Researcher: A glutamine on one helix of the target, a phage tail assembly protein from Eubacteriales, lies right against our nanobody's CDR3.

The target sequence is MYQEISLRLNDGSEQKFPFLATGTTAYRYKQVFHQDLMILLNKMENSEDDQTDMTVGDKLAFIMNAQAEKKDMNRLNVDAFLTWADQFDGAELFLHMQEFVTLYLGSRRTTSKPKKEAAQLKGK

The starting nanobody is QVQLVESGGGLVQPGGSLRLSCAASGFTGSNFVMGWFRQDPGKEREFVAALRWSDGSTAYADSVKGRFTISRDNAKNTLYLQMNNPKPEDTAVYYCARTFLGEFSDSERSYPYWGQGTQVTVSS

The two are predicted to dock like this:
């Protein structure tokens, strides 16, 4: 599942960045960050006043950007994530968290999707 | 598993009224936004209205302000769209949707959870 999302760089300019969610997204997230993506997302969704891990969206975006740009997956590590994330204002990735999570969750569904494509008619 | 089921669509005369319902299940808490989108065949989905579940605050597209009212019933986990004074241009499939977290968005890209849609036809 592919999208381009406009992100503001540290110089104030905006650029479109590609993001790709695949069946291996959660696997690569765990390989790089040693945490289970779905456990973290479930905790965030079910917590009313808790924002315990504000970096989940940033890390997910890094993995999906690397997949879309066809980067060497053997070179993905925490340092590569930090270098990539330093392009952006400290809040920029967090402000797009709902879009990153929506892209990932949409890649896991087998029902009709809320995309621009002519998908779907009603699941009647 | 989050499920959204719309009902209440049908034929309505201009200047009449219709109320759409969206029964929601499969989640806990209140840190999310629920909303309505609509779509004509061959067009992109258009934001209609949204309601933040935690505090009941609302947002509307300019095209429906003063005519449509979004509301909820917490006891039934149900979102409503009251459509007063509908116009032929309000004819569309109406979709219920929910965000991952409690931030308003008028972009379908922020909504990972969708219903099947219900047809509303305003006679010309």
């Amino acid at each position: 599942m592919y999208q381009e999302i406009s992100l503001r760089l540290n110089d104030g300019s905006e650029q479109k960045f590609p993001f790709l969610a695949t069946g291996t997204t959660a696997y690569r997230y765990k390989q790089v960050f040693h945490q289970d993506l779905m456990i973290l997302l479930n905790k965030m969704e079910n917590s009313e006043d808790d924002q315990t891990d504000m970096t989940v969206g940033d890390k997910l975006a890094f993995i999906m950007n690397a997949q879309a740009e066809k980067k060497d997956m053997n070179r993905l590590n925490v340092d590569a994530f930090l270098t990539w994330a330093d392009q952006f204002d400290g809040a920029e990735l967090f402000l797009h968290m709902q879009e990153f999570v929506t892209l990932y969750l949409g890649s896991r569904r087998t029902t009709s999707k809320p995309k621009k494509e002519a998908a779907q008619l009603k699941g009647k | 598993q989050v499920q959204l089921v719309e009902s209440g669509g049908g034929l309505v005369q201009p200047g009449g009224s219709l109320r759409l319902s969206c029964a929601a299940s499969g989640f806990t808490g209140s840190n999310f936004v629920m909303g309505w989108f609509r779509q004509d065949p061959g067009k992109e989905r258009e934001f209609v209205a949204a309601l933040r579940w935690s505090d009941g605050s609302t947002a509307y597209a300019d095209s429906v302000k003063g005519r449509f009212t979004i509301s909820r019933d917490n006891a039934k986990n149900t979102l409503y769209l009251q459509m007063n004074n509908p116009k032929p241009e309000d004819t569309a499939v109406y979709y219920c949707a929910r965000t991952f977290l409690g931030e308003f968005s008028d972009s379908e890209r922020s909504y990972p959870y969708w219903g099947q849609g219900t047809q509303v036809t305003v006679s010309s």

Modeller: That is the target's Gln98, numbering each chain sequentially rather than by an antibody scheme. CDR3 also covers the target's Met44, Glu45, Thr102 and Leu105, while CDR1 reaches its Asn46. All structures and outcomes here are computed predictions, not assay results.

Researcher: Do R98P and S110D, together in CDR3, bring stronger binding?

Modeller: No, predicted binding weakens sharply, and the complex becomes uncertain. Proline cannot keep the binder's Arg98 salt bridge to the target's Glu45, and aspartate adds charge where Ser110's backbone bonded to the target's Thr102. Either could be responsible.

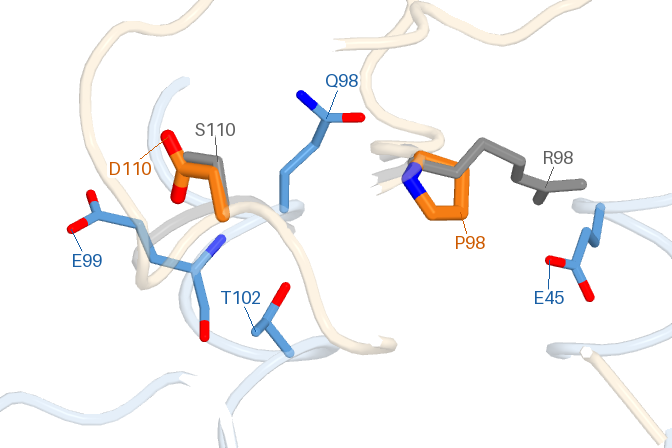
R98P and S110D overlaid on the earlier pose near Glu45 and Thr102, with old side chains gray, new ones orange and target residues blue. Throughout, dashed lines are the polar contacts of just the one model drawn; a bond that most other predictions lack is treated as absent in the text.

Researcher: Is S30K, in CDR1, an upgrade?

Modeller: No, more of a predicted sidegrade. Lysine, like serine, only grazes the target's Glu48, forming no salt bridge. The starting design remains the running best.

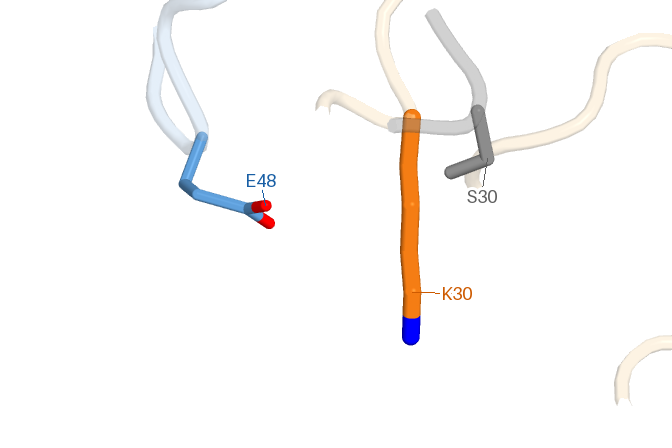
S30K beside the target's Glu48.

Researcher: Would Y111I, in CDR3, be a gain or a loss?

Modeller: A predicted loss, with no reliable placement. Tyr111 only brushes the target's Thr102, so contacts don't explain it.

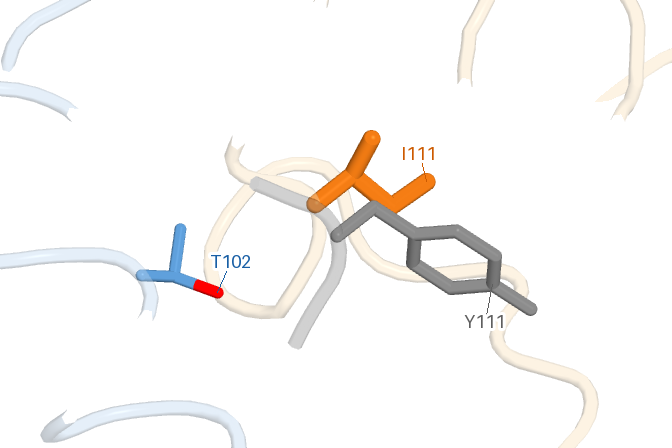
Y111I beside the target's Thr102.

Researcher: Does L101W strengthen binding?

Modeller: No, predicted binding about matches the running best. Tryptophan keeps leucine's packing on the target's Met44 and Gln98 and its backbone bond to Gln98. It also reaches Met54 and Met97 as the pose shifts, but more contact brings no clear benefit.

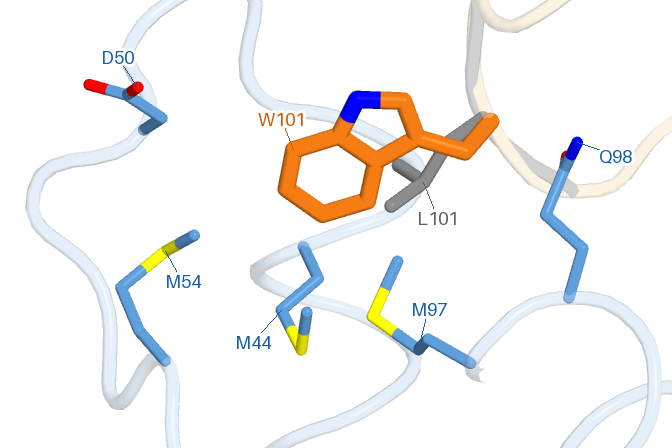
L101W among the target's Met44, Met54, Met97 and Gln98.

Researcher: Is T99L an upgrade?

Modeller: No, a large predicted downgrade, without a dependable pose. Thr99 rests against the target's Gln98, and the longer leucine may not fit there.

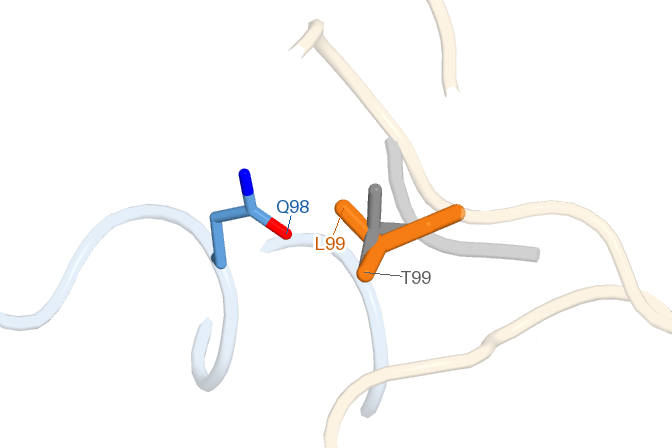
T99L beside the target's Gln98.

Researcher: Would F100H be a gain or a loss?

Modeller: A heavy predicted loss, leaving the docking unresolved. Phe100 lies against the target's Leu41, Met44, Glu45, Val101 and Leu105. That mostly hydrophobic patch probably suits a polar ring poorly.

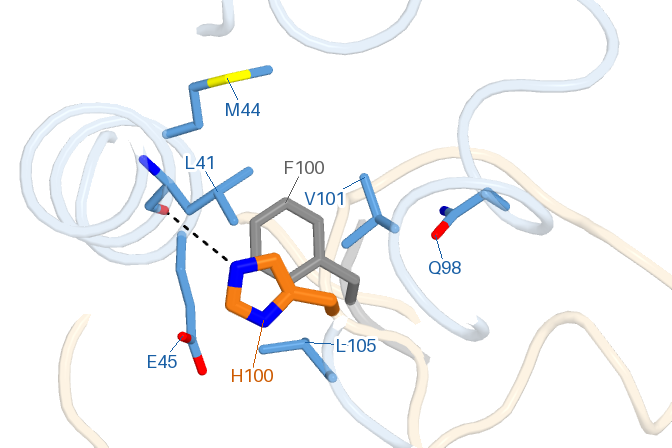
F100H facing the target's Leu41, Met44, Glu45, Val101 and Leu105.

Researcher: Does Y111S bring stronger binding?

Modeller: No, predicted binding weakens greatly, with no trustworthy pose. Since isoleucine also fares badly, the tyrosine ring may support CDR3's shape despite hardly meeting the target.

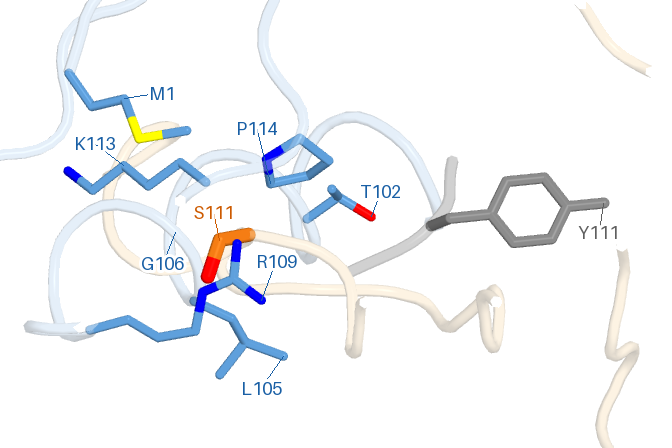
Y111S overlaid on the earlier pose near the target's Thr102, Leu105 and Arg109.

Researcher: Is F100T with P112N an upgrade?

Modeller: No, a steep predicted downgrade, and the placement is uncertain. Besides Phe100's ring, this candidate removes Pro112, which packs on the target's Thr102 and Leu105 and bonds through its backbone to the target's Arg109. Both swaps add polarity over hydrophobic surface, but their effects can't be separated.

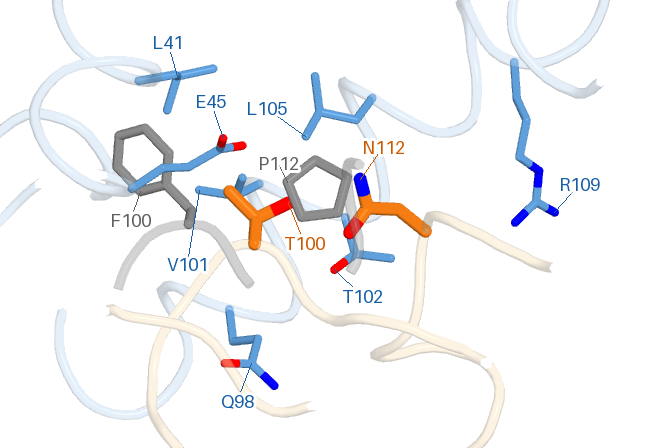
F100T and P112N near the target's Leu41, Val101, Thr102 and Leu105.

Researcher: Would N31W with F100L be a gain or a loss?

Modeller: A predicted gain, and the new running best. Asn31 only skimmed the target's Ser47. Trp31 packs on Ser47, Asp49 and Asp50 and bonds backbone to backbone with Ser47. Leu100 gives up phenylalanine's contacts with Leu41 and Leu105, keeps the others and adds a backbone bond to Gln98.

The pose shifts too. The binder's Ser30 bonds to the target's backbone at Ser47 and Glu48, and its Val2 meets Glu45, while its Arg98 loses the salt bridge. This candidate alone can't divide the credit between the swaps.

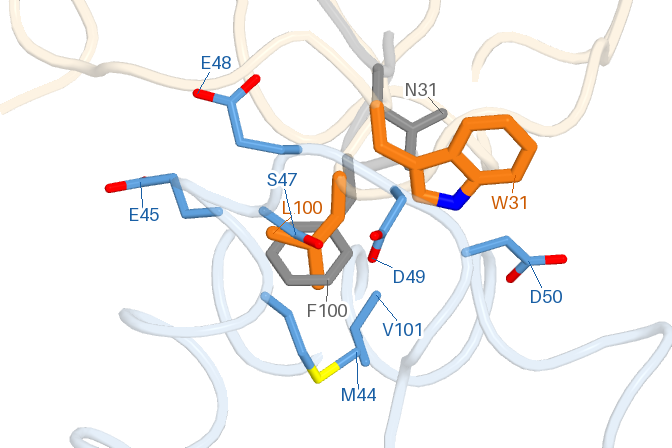
N31W and F100L with the target's Met44, Glu45, Ser47, Asp49, Asp50 and Val101.

Researcher: Does E103Y, in CDR3, bring stronger binding than the running best?

Modeller: Yes, stronger binding is predicted, so it carries forward. Glu103 offered just a backbone bond to the target's Gln98. Tyrosine keeps that, hydrogen-bonds to Asp50 and packs on Asp50, Met54, Phe94 and Gln98, though the binder's Leu100 loses its backbone bond. A ring with a hydroxyl plausibly suits this oily and acidic corner better than a negative charge.

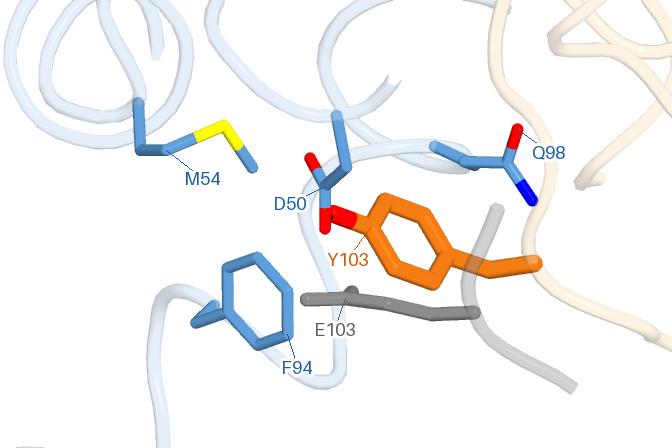
E103Y with the target's Asp50, Met54, Phe94 and Gln98.

Researcher: Is L101V an upgrade?

Modeller: Yes, a predicted upgrade, and now the running best. Leucine was packing on the target's Met44 and Met97, whereas valine packs on Met44 and Gln98, keeping the backbone bond. The binder's Leu100 regains its bond to Gln98 and Tyr113 reaches Leu105, while Tyr103's packing on Gln98 and Ser110's bond to Thr102 go. The compact side chain may seat the loop better.

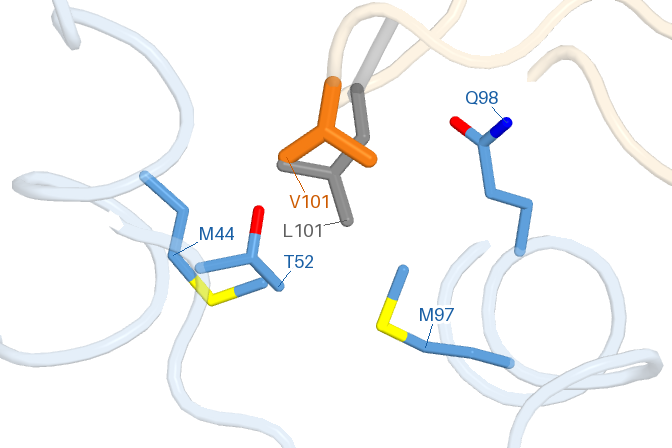
L101V near the target's Met44, Met97 and Gln98.

Researcher: Would W31N with V101G be a gain or a loss?

Modeller: A large predicted loss. Asn31 still engages the target's Ser47, Asp49 and Asp50, with extra hydrogen bonds. Gly101, however, loses Met44 and scarcely reaches Gln98, and the binder's Thr99 packing and Tyr103 backbone bond there disappear. Glycine may leave the loop too loose, though both swaps could contribute.

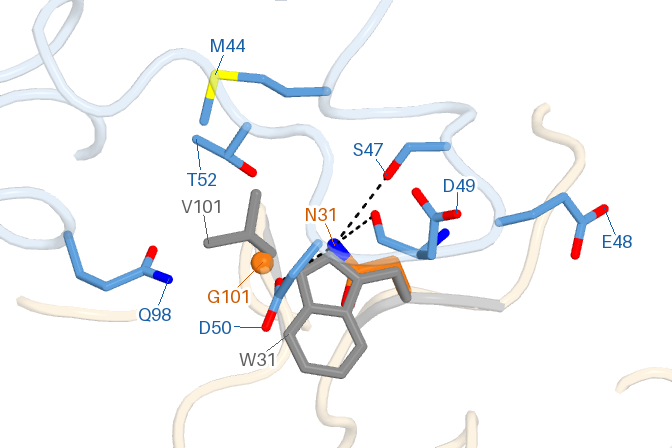
W31N and V101G near the target's Met44, Ser47, Asp49, Asp50 and Gln98.

Researcher: Does W31N alone strengthen binding?

Modeller: No, predicted binding weakens, though less than with the pair, suggesting glycine does harm of its own. Asparagine touches the same target residues as tryptophan and adds a bond to Asp49's backbone, so the broad ring's coverage probably matters more than that bond.

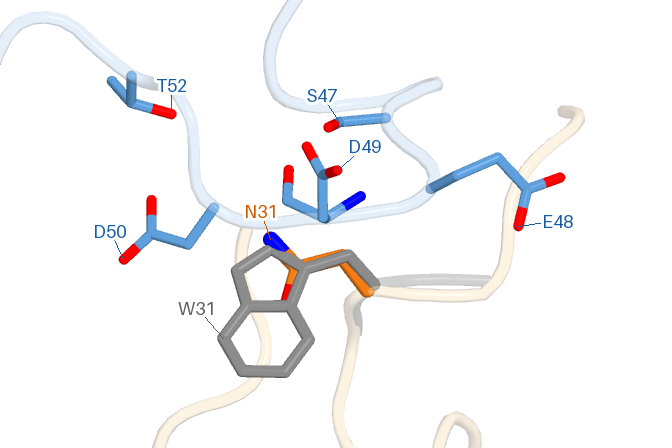
W31N beside the target's Ser47, Asp49 and Asp50.

Researcher: Is F27Y, in CDR1, an upgrade?

Modeller: No, a predicted sidegrade. Either ring sits at the fringe of the target's Glu45 and Asn46, and the hydroxyl finds no partner there.

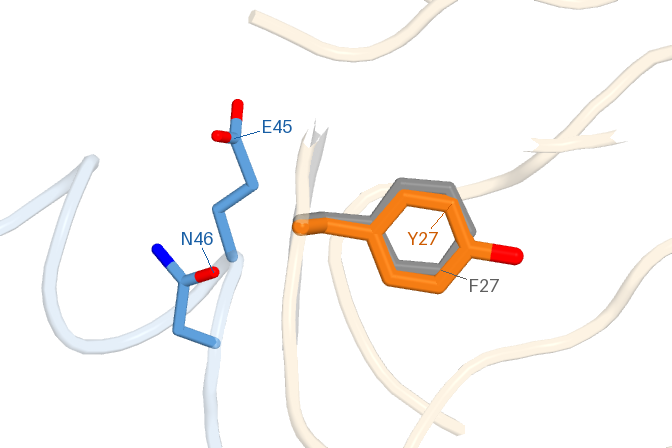
F27Y beside the target's Glu45 and Asn46.

Researcher: Would S54R, in CDR2, be a gain or a loss?

Modeller: Neither one, by prediction. Serine has no lasting target contact. Arginine reaches the target's Asp49 and bonds to Glu48's backbone, but these contacts may be too exposed to help. The running best stands.

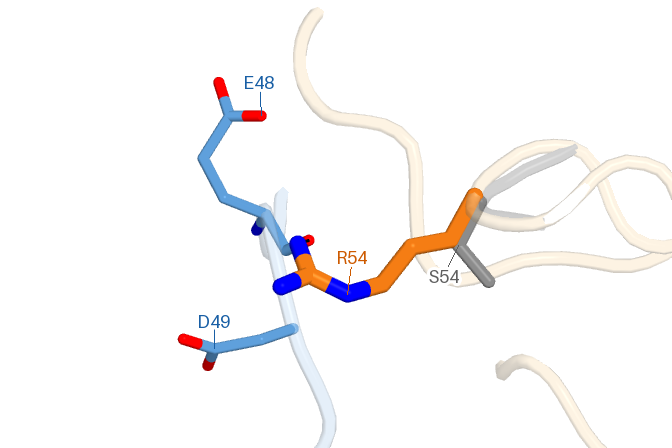
S54R beside the target's Glu48 and Asp49.

Researcher: Does G29N, in CDR1, bring stronger binding?

Modeller: No, predicted binding falls steeply, and no convincing pose emerges. Gly29 only lightly meets the target's Asn46, Ser47 and Glu48. A side chain might crowd that loop or disfavor a backbone turn that glycine allows.

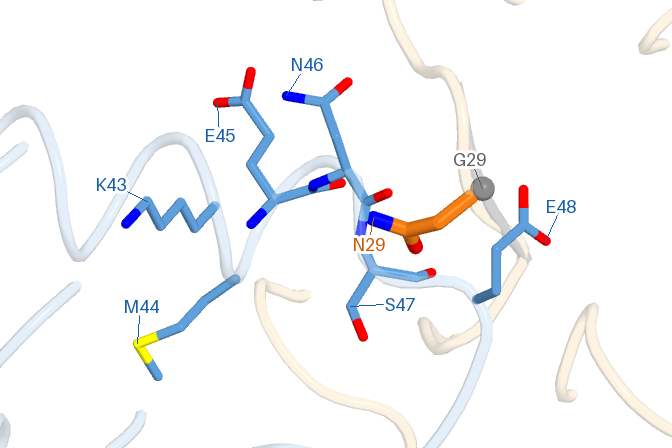
G29N overlaid on the earlier pose near the target's Asn46, Ser47 and Glu48.

Researcher: Which design is best overall?

Modeller: The one carrying N31W, F100L, L101V and E103Y. It is predicted to bind far better than the start, with a confidently modelled interface.

Its sequence is QVQLVESGGGLVQPGGSLRLSCAASGFTGSWFVMGWFRQDPGKEREFVAALRWSDGSTAYADSVKGRFTISRDNAKNTLYLQMNNPKPEDTAVYYCARTLVGYFSDSERSYPYWGQGTQVTVSS

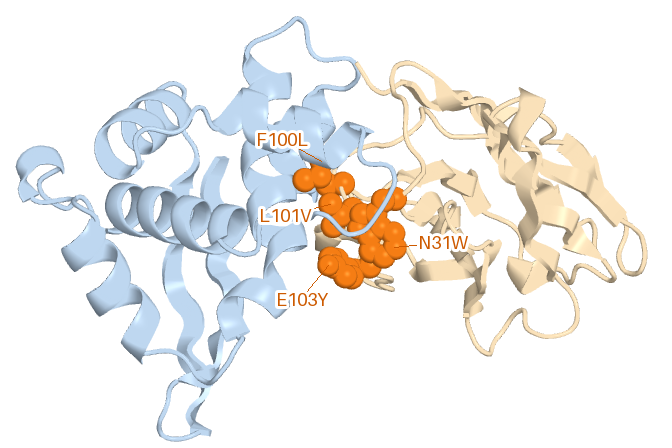
The final complex, with the target pale blue, the binder pale orange and side chains that differ from the start as orange spheres.

Researcher: What does this target want from a binder?

Modeller: The predictions favor a CDR3 that surrounds the target's Gln98, with Thr99 packing and backbone bonds from binder positions 100, 101 and 103. They favor a hydrophobic residue at 100 and a compact valine at 101, both against the target's Met44, and tyrosine at 103, reaching its Asp50, Phe94 and Met97. In CDR1, they favor tryptophan at 31 over the target's Ser47 to Asp50 loop. The binder's Arg98, Arg109, Pro112 and Tyr113 complete the modelled interface, though none is tested alone.

They disfavor histidine at 100, leucine at 99 and probably glycine at 101, as well as replacing Gly29 or Tyr111, however little those two touch the target. Added positive charge at 30 or 54 brings no predicted benefit, even beside the acidic loop.